# Side-chain requirements of a minibinder against a methyltransferase

The site on this methyltransferase posed a mixed chemical problem. Its loops, a helix end and neighbouring strands placed aromatic rings beside acidic side chains and glycines, so a binder had to accommodate nonpolar surface, charge and polar backbone together.

The target sequence, which may represent one domain of the protein, was: MSYQPRWVNGKTVGVSQRDAEGRFAAIAKHLYGQFGFTALDLGAHQGYFAHRLADEFGAEVIAADDSPVLESGPGVSLIHKRLTPADILGLKHVDVALCLSVLHHVPQWRETLDALRSISDVLFVETAIPDEILPTAVTHGDSAAIQAHVESMGGKAIAWTPGYDANHLRPLWVIE

The starting design was a helical minibinder of 63 residues: MVMLRWYARNRPRIVRAFMRIAARHGATMSEEEAERFYDENLELMAKMTAAELARYFIRERLR

All structures and binding outcomes were computed, and none was measured. Each design added one binder substitution to the current lead and was compared with it.

## 1. I21V

I21V, in helix 1, made the design far more likely to bind, by the model, and it became the current lead. The starting design could not be placed reliably on the target, whereas V21 lay in light contact with target D55, F57 and G58. Valine is one carbon smaller than isoleucine, so relief of crowding seemed a likelier cause than these faint contacts.

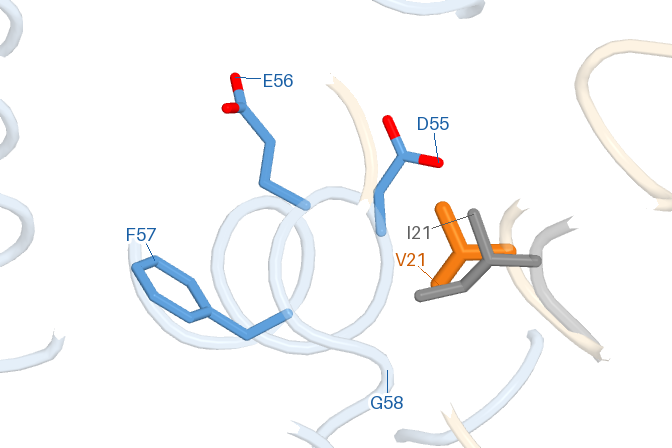
I21V near target D55, E56, F57 and G58, with the old side chain in gray, the new one in orange and target residues in blue. Here and below, any dashes link polar atoms that lie close in one sampled model; only those that persist from model to model count as bonds in the text.

## 2. M1N

M1N, at the binder's N-terminus, gave a poorer predicted binder. Methionine had grazed target H30, while asparagine made no lasting contact. Binder Y7 lost its packing against target G33 and Q34, and binder M45 left target F35, although binder M3 and Y38 gained contacts with target G33 and F35, respectively. The cost may have come indirectly from this rearrangement.

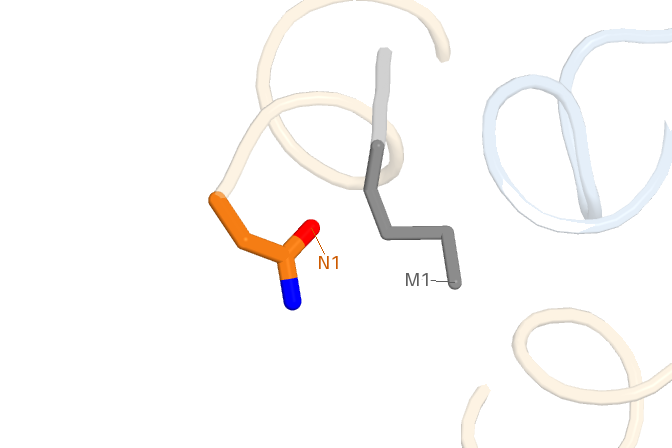
M1N, with the old binder laid onto the new pose and no target residue close enough to draw.

## 3. A50F

A50F, in helix 3, was predicted to diminish binding greatly. Alanine had rested against target F35 and F57 while forming a backbone-to-backbone hydrogen bond with target E56. With phenylalanine, no reliable arrangement of the complex emerged. The close approach of the two backbones probably left room for a methyl group but not for a ring.

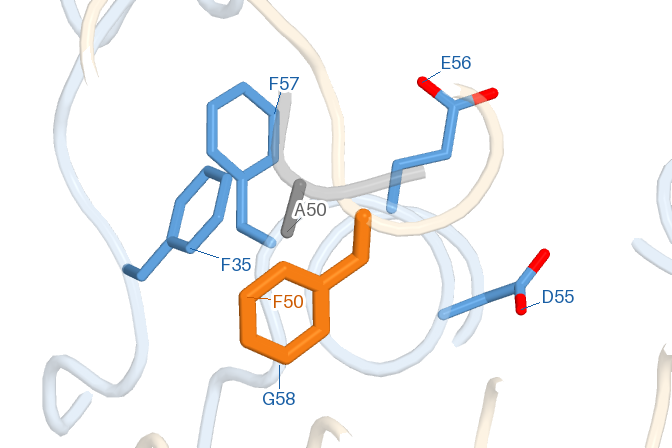
A50F with target F35 and D55 to G58.

## 4. I14R

With I14R in helix 1, the design was predicted to bind worse. Isoleucine had packed against target F35, but arginine only brushed that residue and target G33. The hydrogen bond from binder T49 to target E56 also disappeared. A long, charged side chain appeared poorly suited to this uncharged stretch of loop.

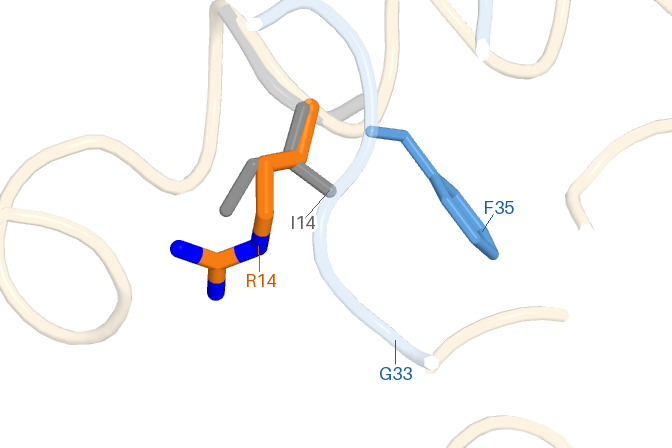
I14R beside target G33 and F35.

## 5. Y38L

Y38L, in helix 2, produced a better predicted binder and was carried forward with I21V. Tyrosine had made no persistent target contact, whereas leucine just reached target F35. Binder R13 gained packing against target G36, while binder W6 lost it with target D95, as did binder Y7 with target G33 and Q34. The smaller aliphatic side chain may have let the helices settle differently, but the contacts offered no clear explanation.

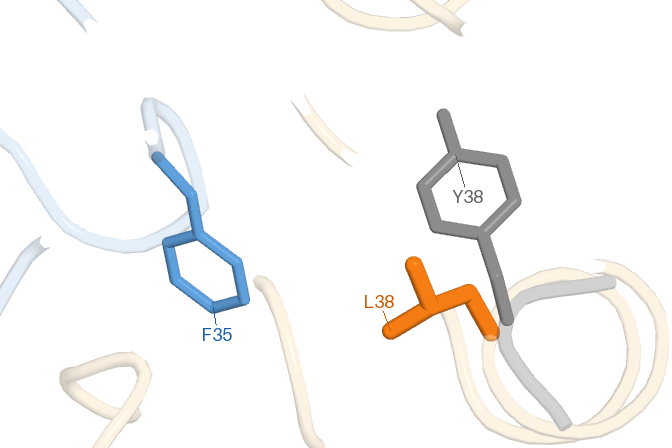
Y38L with target F35.

## 6. M45L

M45L, also in helix 2, left the design less likely to bind, by the model. Both residues formed a backbone-to-backbone hydrogen bond with target G33 and lay against target F35, but only methionine also packed against G33. Its flexible, unbranched chain probably followed the loop more closely. A new hydrogen bond from binder R13 to the backbone of target G36 did not offset the change.

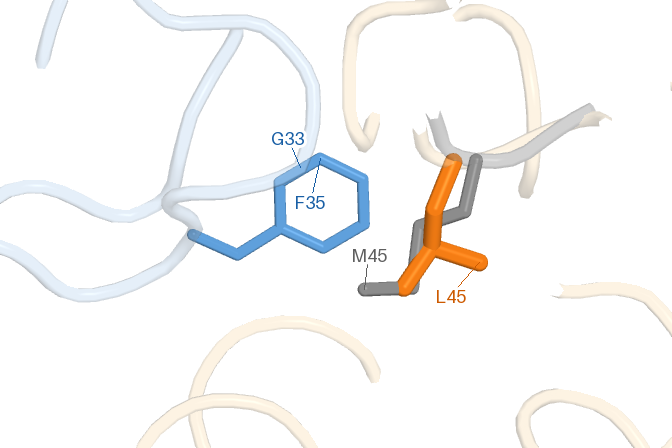
M45L next to target G33 and F35.

## 7. K47L

K47L, in helix 2, left predicted binding essentially unchanged and was not retained. Lysine and leucine each made only glancing contact with target Y32. The position probably lay too near the edge of the interface for a hydrophobic side chain to bury useful surface.

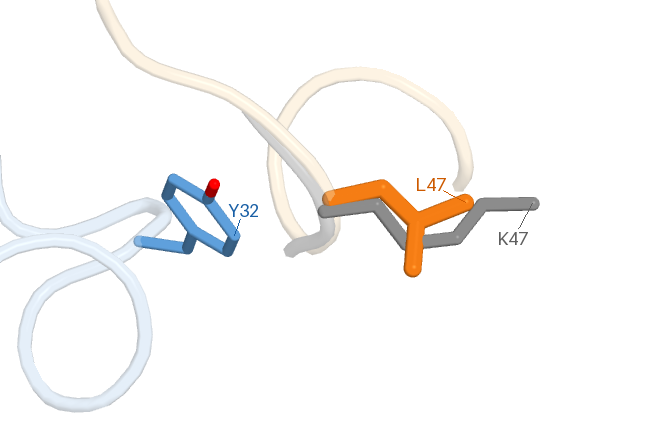
K47L near target Y32.

## 8. M3R

The design carrying M3R, early in helix 1, was predicted to bind about as well as the current lead, which stayed in place. Methionine's packing against target G33 gave way to hydrogen bonds from arginine to the backbone of target H30 and Y32. These bonds may have only repaid the cost of removing water from a flexible, charged side chain and holding it still.

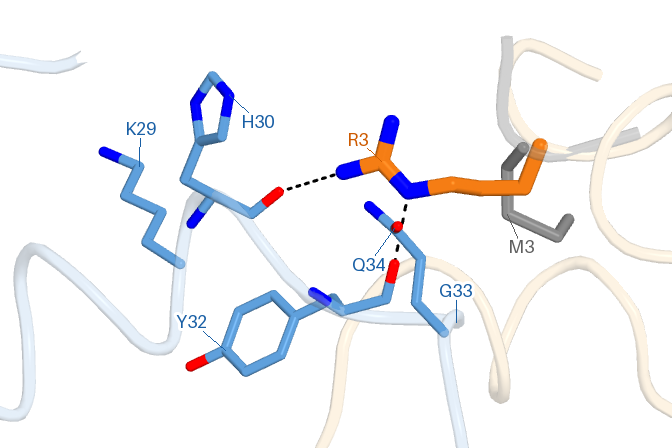
M3R with target K29, H30, Y32, G33 and Q34.

## 9. A17L

A17L, in helix 1, yielded a far poorer predicted binder. Alanine had sat directly against target F35, and with leucine the model no longer found a dependable binding mode. The methyl group apparently occupied a tight space, where three more carbons would have held the helix away from the target loop.

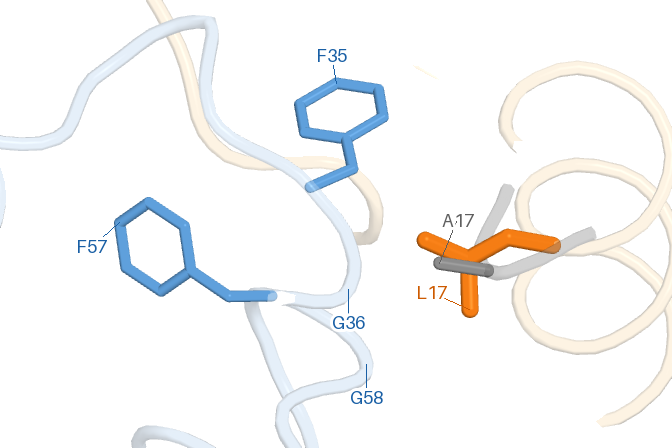
A17L with target F35, G36, F57 and G58.

## 10. T49H

T49H, in the loop between helices 2 and 3, was predicted to diminish binding. Histidine preserved threonine's hydrogen bond to target E56 and its packing against target E56 and F57, but lost the contact with target Y32. Binder M48 gained a backbone-to-backbone hydrogen bond with target G33. Threonine's compact pairing of hydroxyl and methyl groups seemed to match this acidic and aromatic patch better than a flat ring.

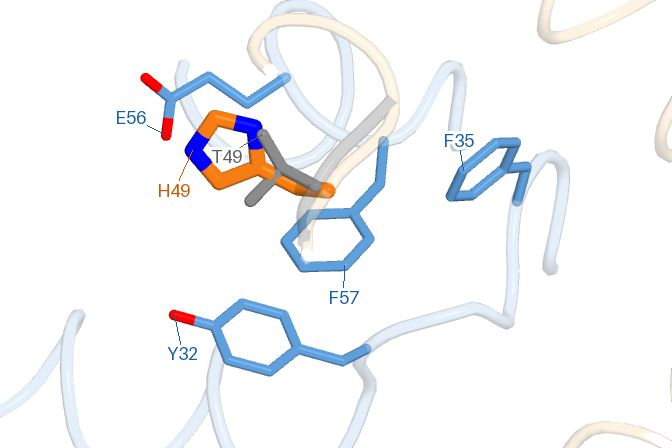
T49H among target Y32, F35, E56 and F57.

## 11. A17I

With A17I, the design was predicted to bind worse. Isoleucine kept alanine's contact with target F35 and added target G36 and G58. Binder W6 and R13 gained hydrogen bonds to the target backbone, and W6 packed against target D95. However, binder R13 lost its salt bridge to D95, and binder F18 came away from F35. As with leucine, extra bulk probably displaced helix 1, here trading useful interactions for less valuable ones.

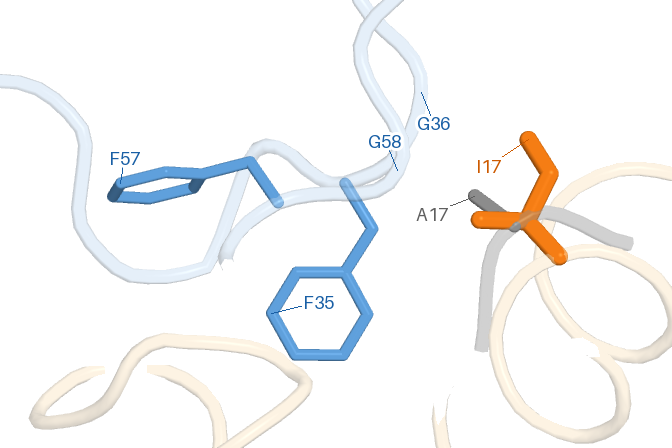
A17I beside target F35, G36, F57 and G58.

## 12. I14S

I14S was predicted to boost binding and joined I21V and Y38L in the current lead. Where isoleucine had packed against target F35, serine formed a hydrogen bond to its backbone. Binder W6 also bonded to that backbone and regained packing against target D95. Binder A17 reached target G58, while binder R13 lost its packing with target G36.

Taken with I14R, this suggested that polarity alone was insufficient. A short side chain with a hydroxyl could both let the helix approach and satisfy the loop's backbone.

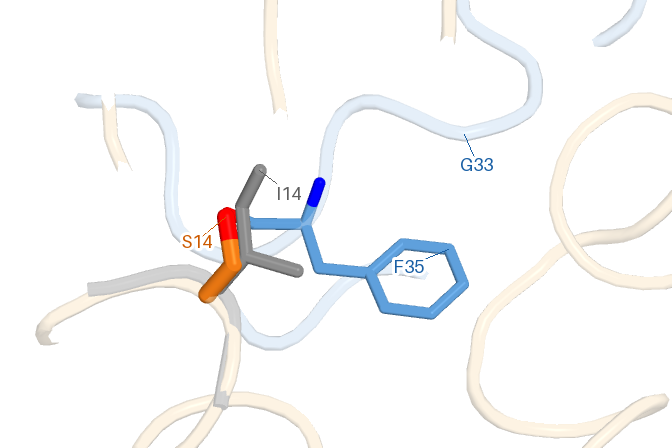
I14S with target G33 and F35.

## 13. M3S

M3S made no appreciable difference to predicted binding and was not carried forward. Methionine in the current lead only skimmed target Y32 and G33, whereas serine packed against G33. Binder M48 gained a backbone-to-backbone hydrogen bond with the same glycine, but binder W6 lost its bond to the backbone of target F35. These changes may have cancelled out.

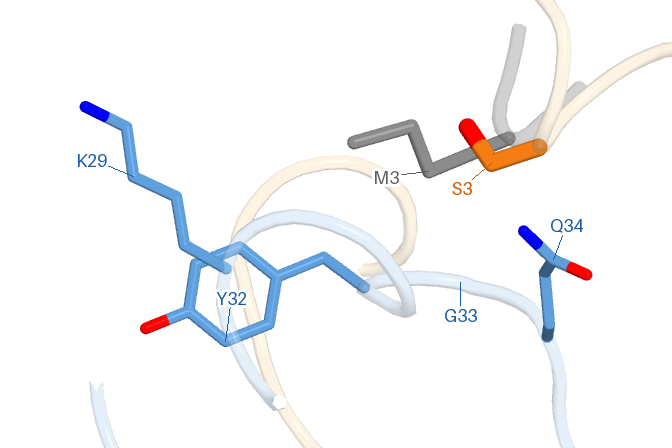
M3S near target K29, Y32, G33 and Q34.

## 14. V21R

V21R made the design less likely to bind, by the model. Arginine replaced valine's light contacts with a salt bridge to target D55 and a hydrogen bond to its backbone, and binder M48 bonded to the backbone of target G33. Yet binder W6 and R20 lost their hydrogen bonds to the backbones of target F35 and G58, respectively, and binder A17 left G58. Accommodating the long side chain apparently cost more along helix 1 than the charge pair returned.

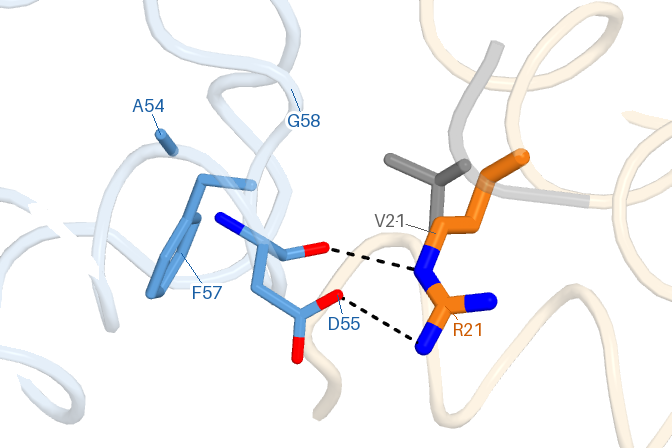
V21R with target A54, D55, F57 and G58.

## 15. W6E

W6E, in helix 1, resulted in a poorer predicted binder. Tryptophan had covered target Q34, F37 and D95 and hydrogen-bonded to the backbone of target F35, while glutamate scarcely reached Q34. Binder S14 lost its bond to F35 and binder A17 its contact with target G58, although binder R13 gained packing against target G36 and F37. Losing the indole's broad surface and NH donor was the likely cause, perhaps compounded by repulsion from target D95.

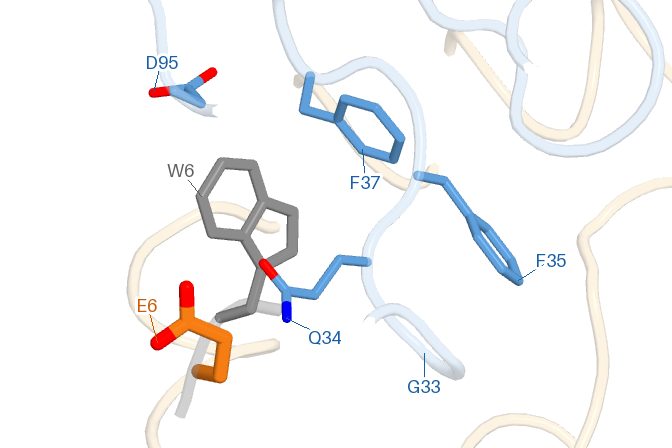
W6E with target G33, Q34, F35, F37 and D95.

## 16. M3F

With M3F, predicted binding stayed about level, and the current lead was kept. Phenylalanine gave up methionine's faint contacts with target Y32 and G33 and formed no stable ones of its own. Since arginine and serine had also been neutral, this side chain appeared to contribute little.

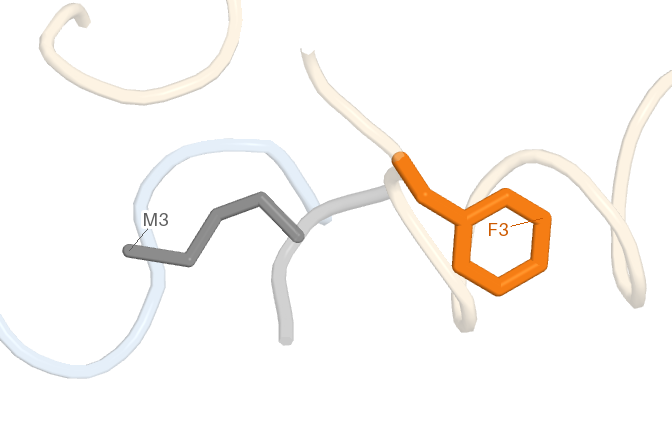
M3F, with the old binder overlaid on the new pose and no target residue near enough to show.

## 17. V21L

The V21L design was predicted to bind worse. Leucine pressed against target G58, which valine had only grazed, and binder W6, S14 and L38 gained packing with target F35. However, binder W6 lost its hydrogen bond to the F35 backbone and its contact with target D95, and binder R20 lost its bond to the G58 backbone. Like the isoleucine and arginine results, this suggested that side chains larger than valine disturbed the seating of helix 1.

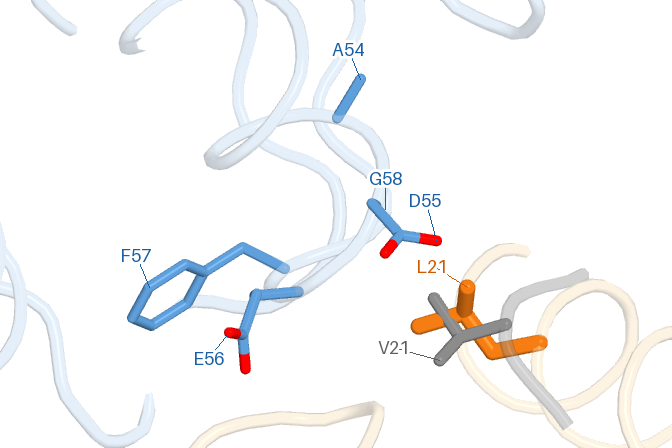
V21L alongside target A54 to G58.

## 18. V21T

V21T gave an equally good predicted binder, or nearly so, and valine was retained. Threonine made the same light contacts with target D55, F57 and G58. The two residues have almost the same shape, so size seemed to matter more here than hydrophobicity.

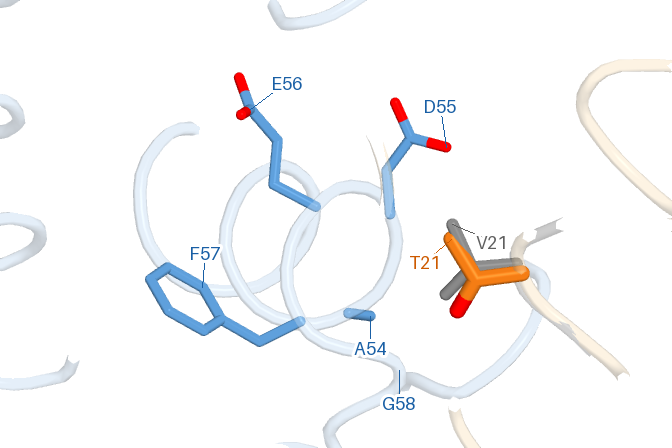
V21T with target A54 to G58.

## The final design and the target's preferences

The best design overall carried I14S/I21V/Y38L and was predicted to bind far better than the start, with a confidently modelled interface.

Its sequence was: MVMLRWYARNRPRSVRAFMRVAARHGATMSEEEAERFLDENLELMAKMTAAELARYFIRERLR

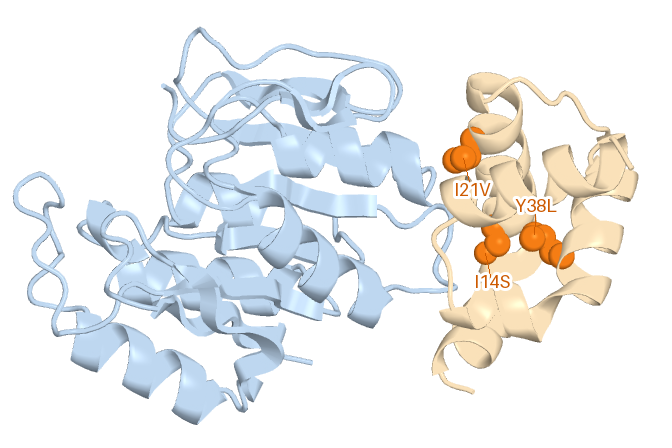
The final complex, with the target in pale blue, the binder in pale orange and the side chains from I14S/I21V/Y38L as orange spheres.

The predictions favored a binder that surrounded target F35 with nonpolar side chains while hydrogen-bonding to its backbone. Binder A17, F18, M45, A50 and L53 supplied the packing, and W6 and S14 supplied the bonds. Among the residues compared, the model preferred a broad indole at binder position 6, a small hydroxyl side chain at 14, leucine over tyrosine at 38 and flexible methionine at 45.

At target E56 and F57, the predictions favored compact binder T49 and A50, with the backbones of A50 and A51 bonded to that of E56. Binder R13 and R20 formed salt bridges with target D95 and E60, respectively, and binder R24 bonded to the backbone of target A54. These arginines were never substituted, nor were binder F18, A51 and L53, so their roles rested on modelled contacts alone.

Binder positions 3 and 47 tolerated every substitution tried, whereas asparagine at 1, glutamate at 6 and arginine at 14 were disfavored. Above all, the predictions favored keeping alanine at 17 and 50 and a valine-sized residue at 21, and avoiding extra bulk at these positions even when it offered new contacts.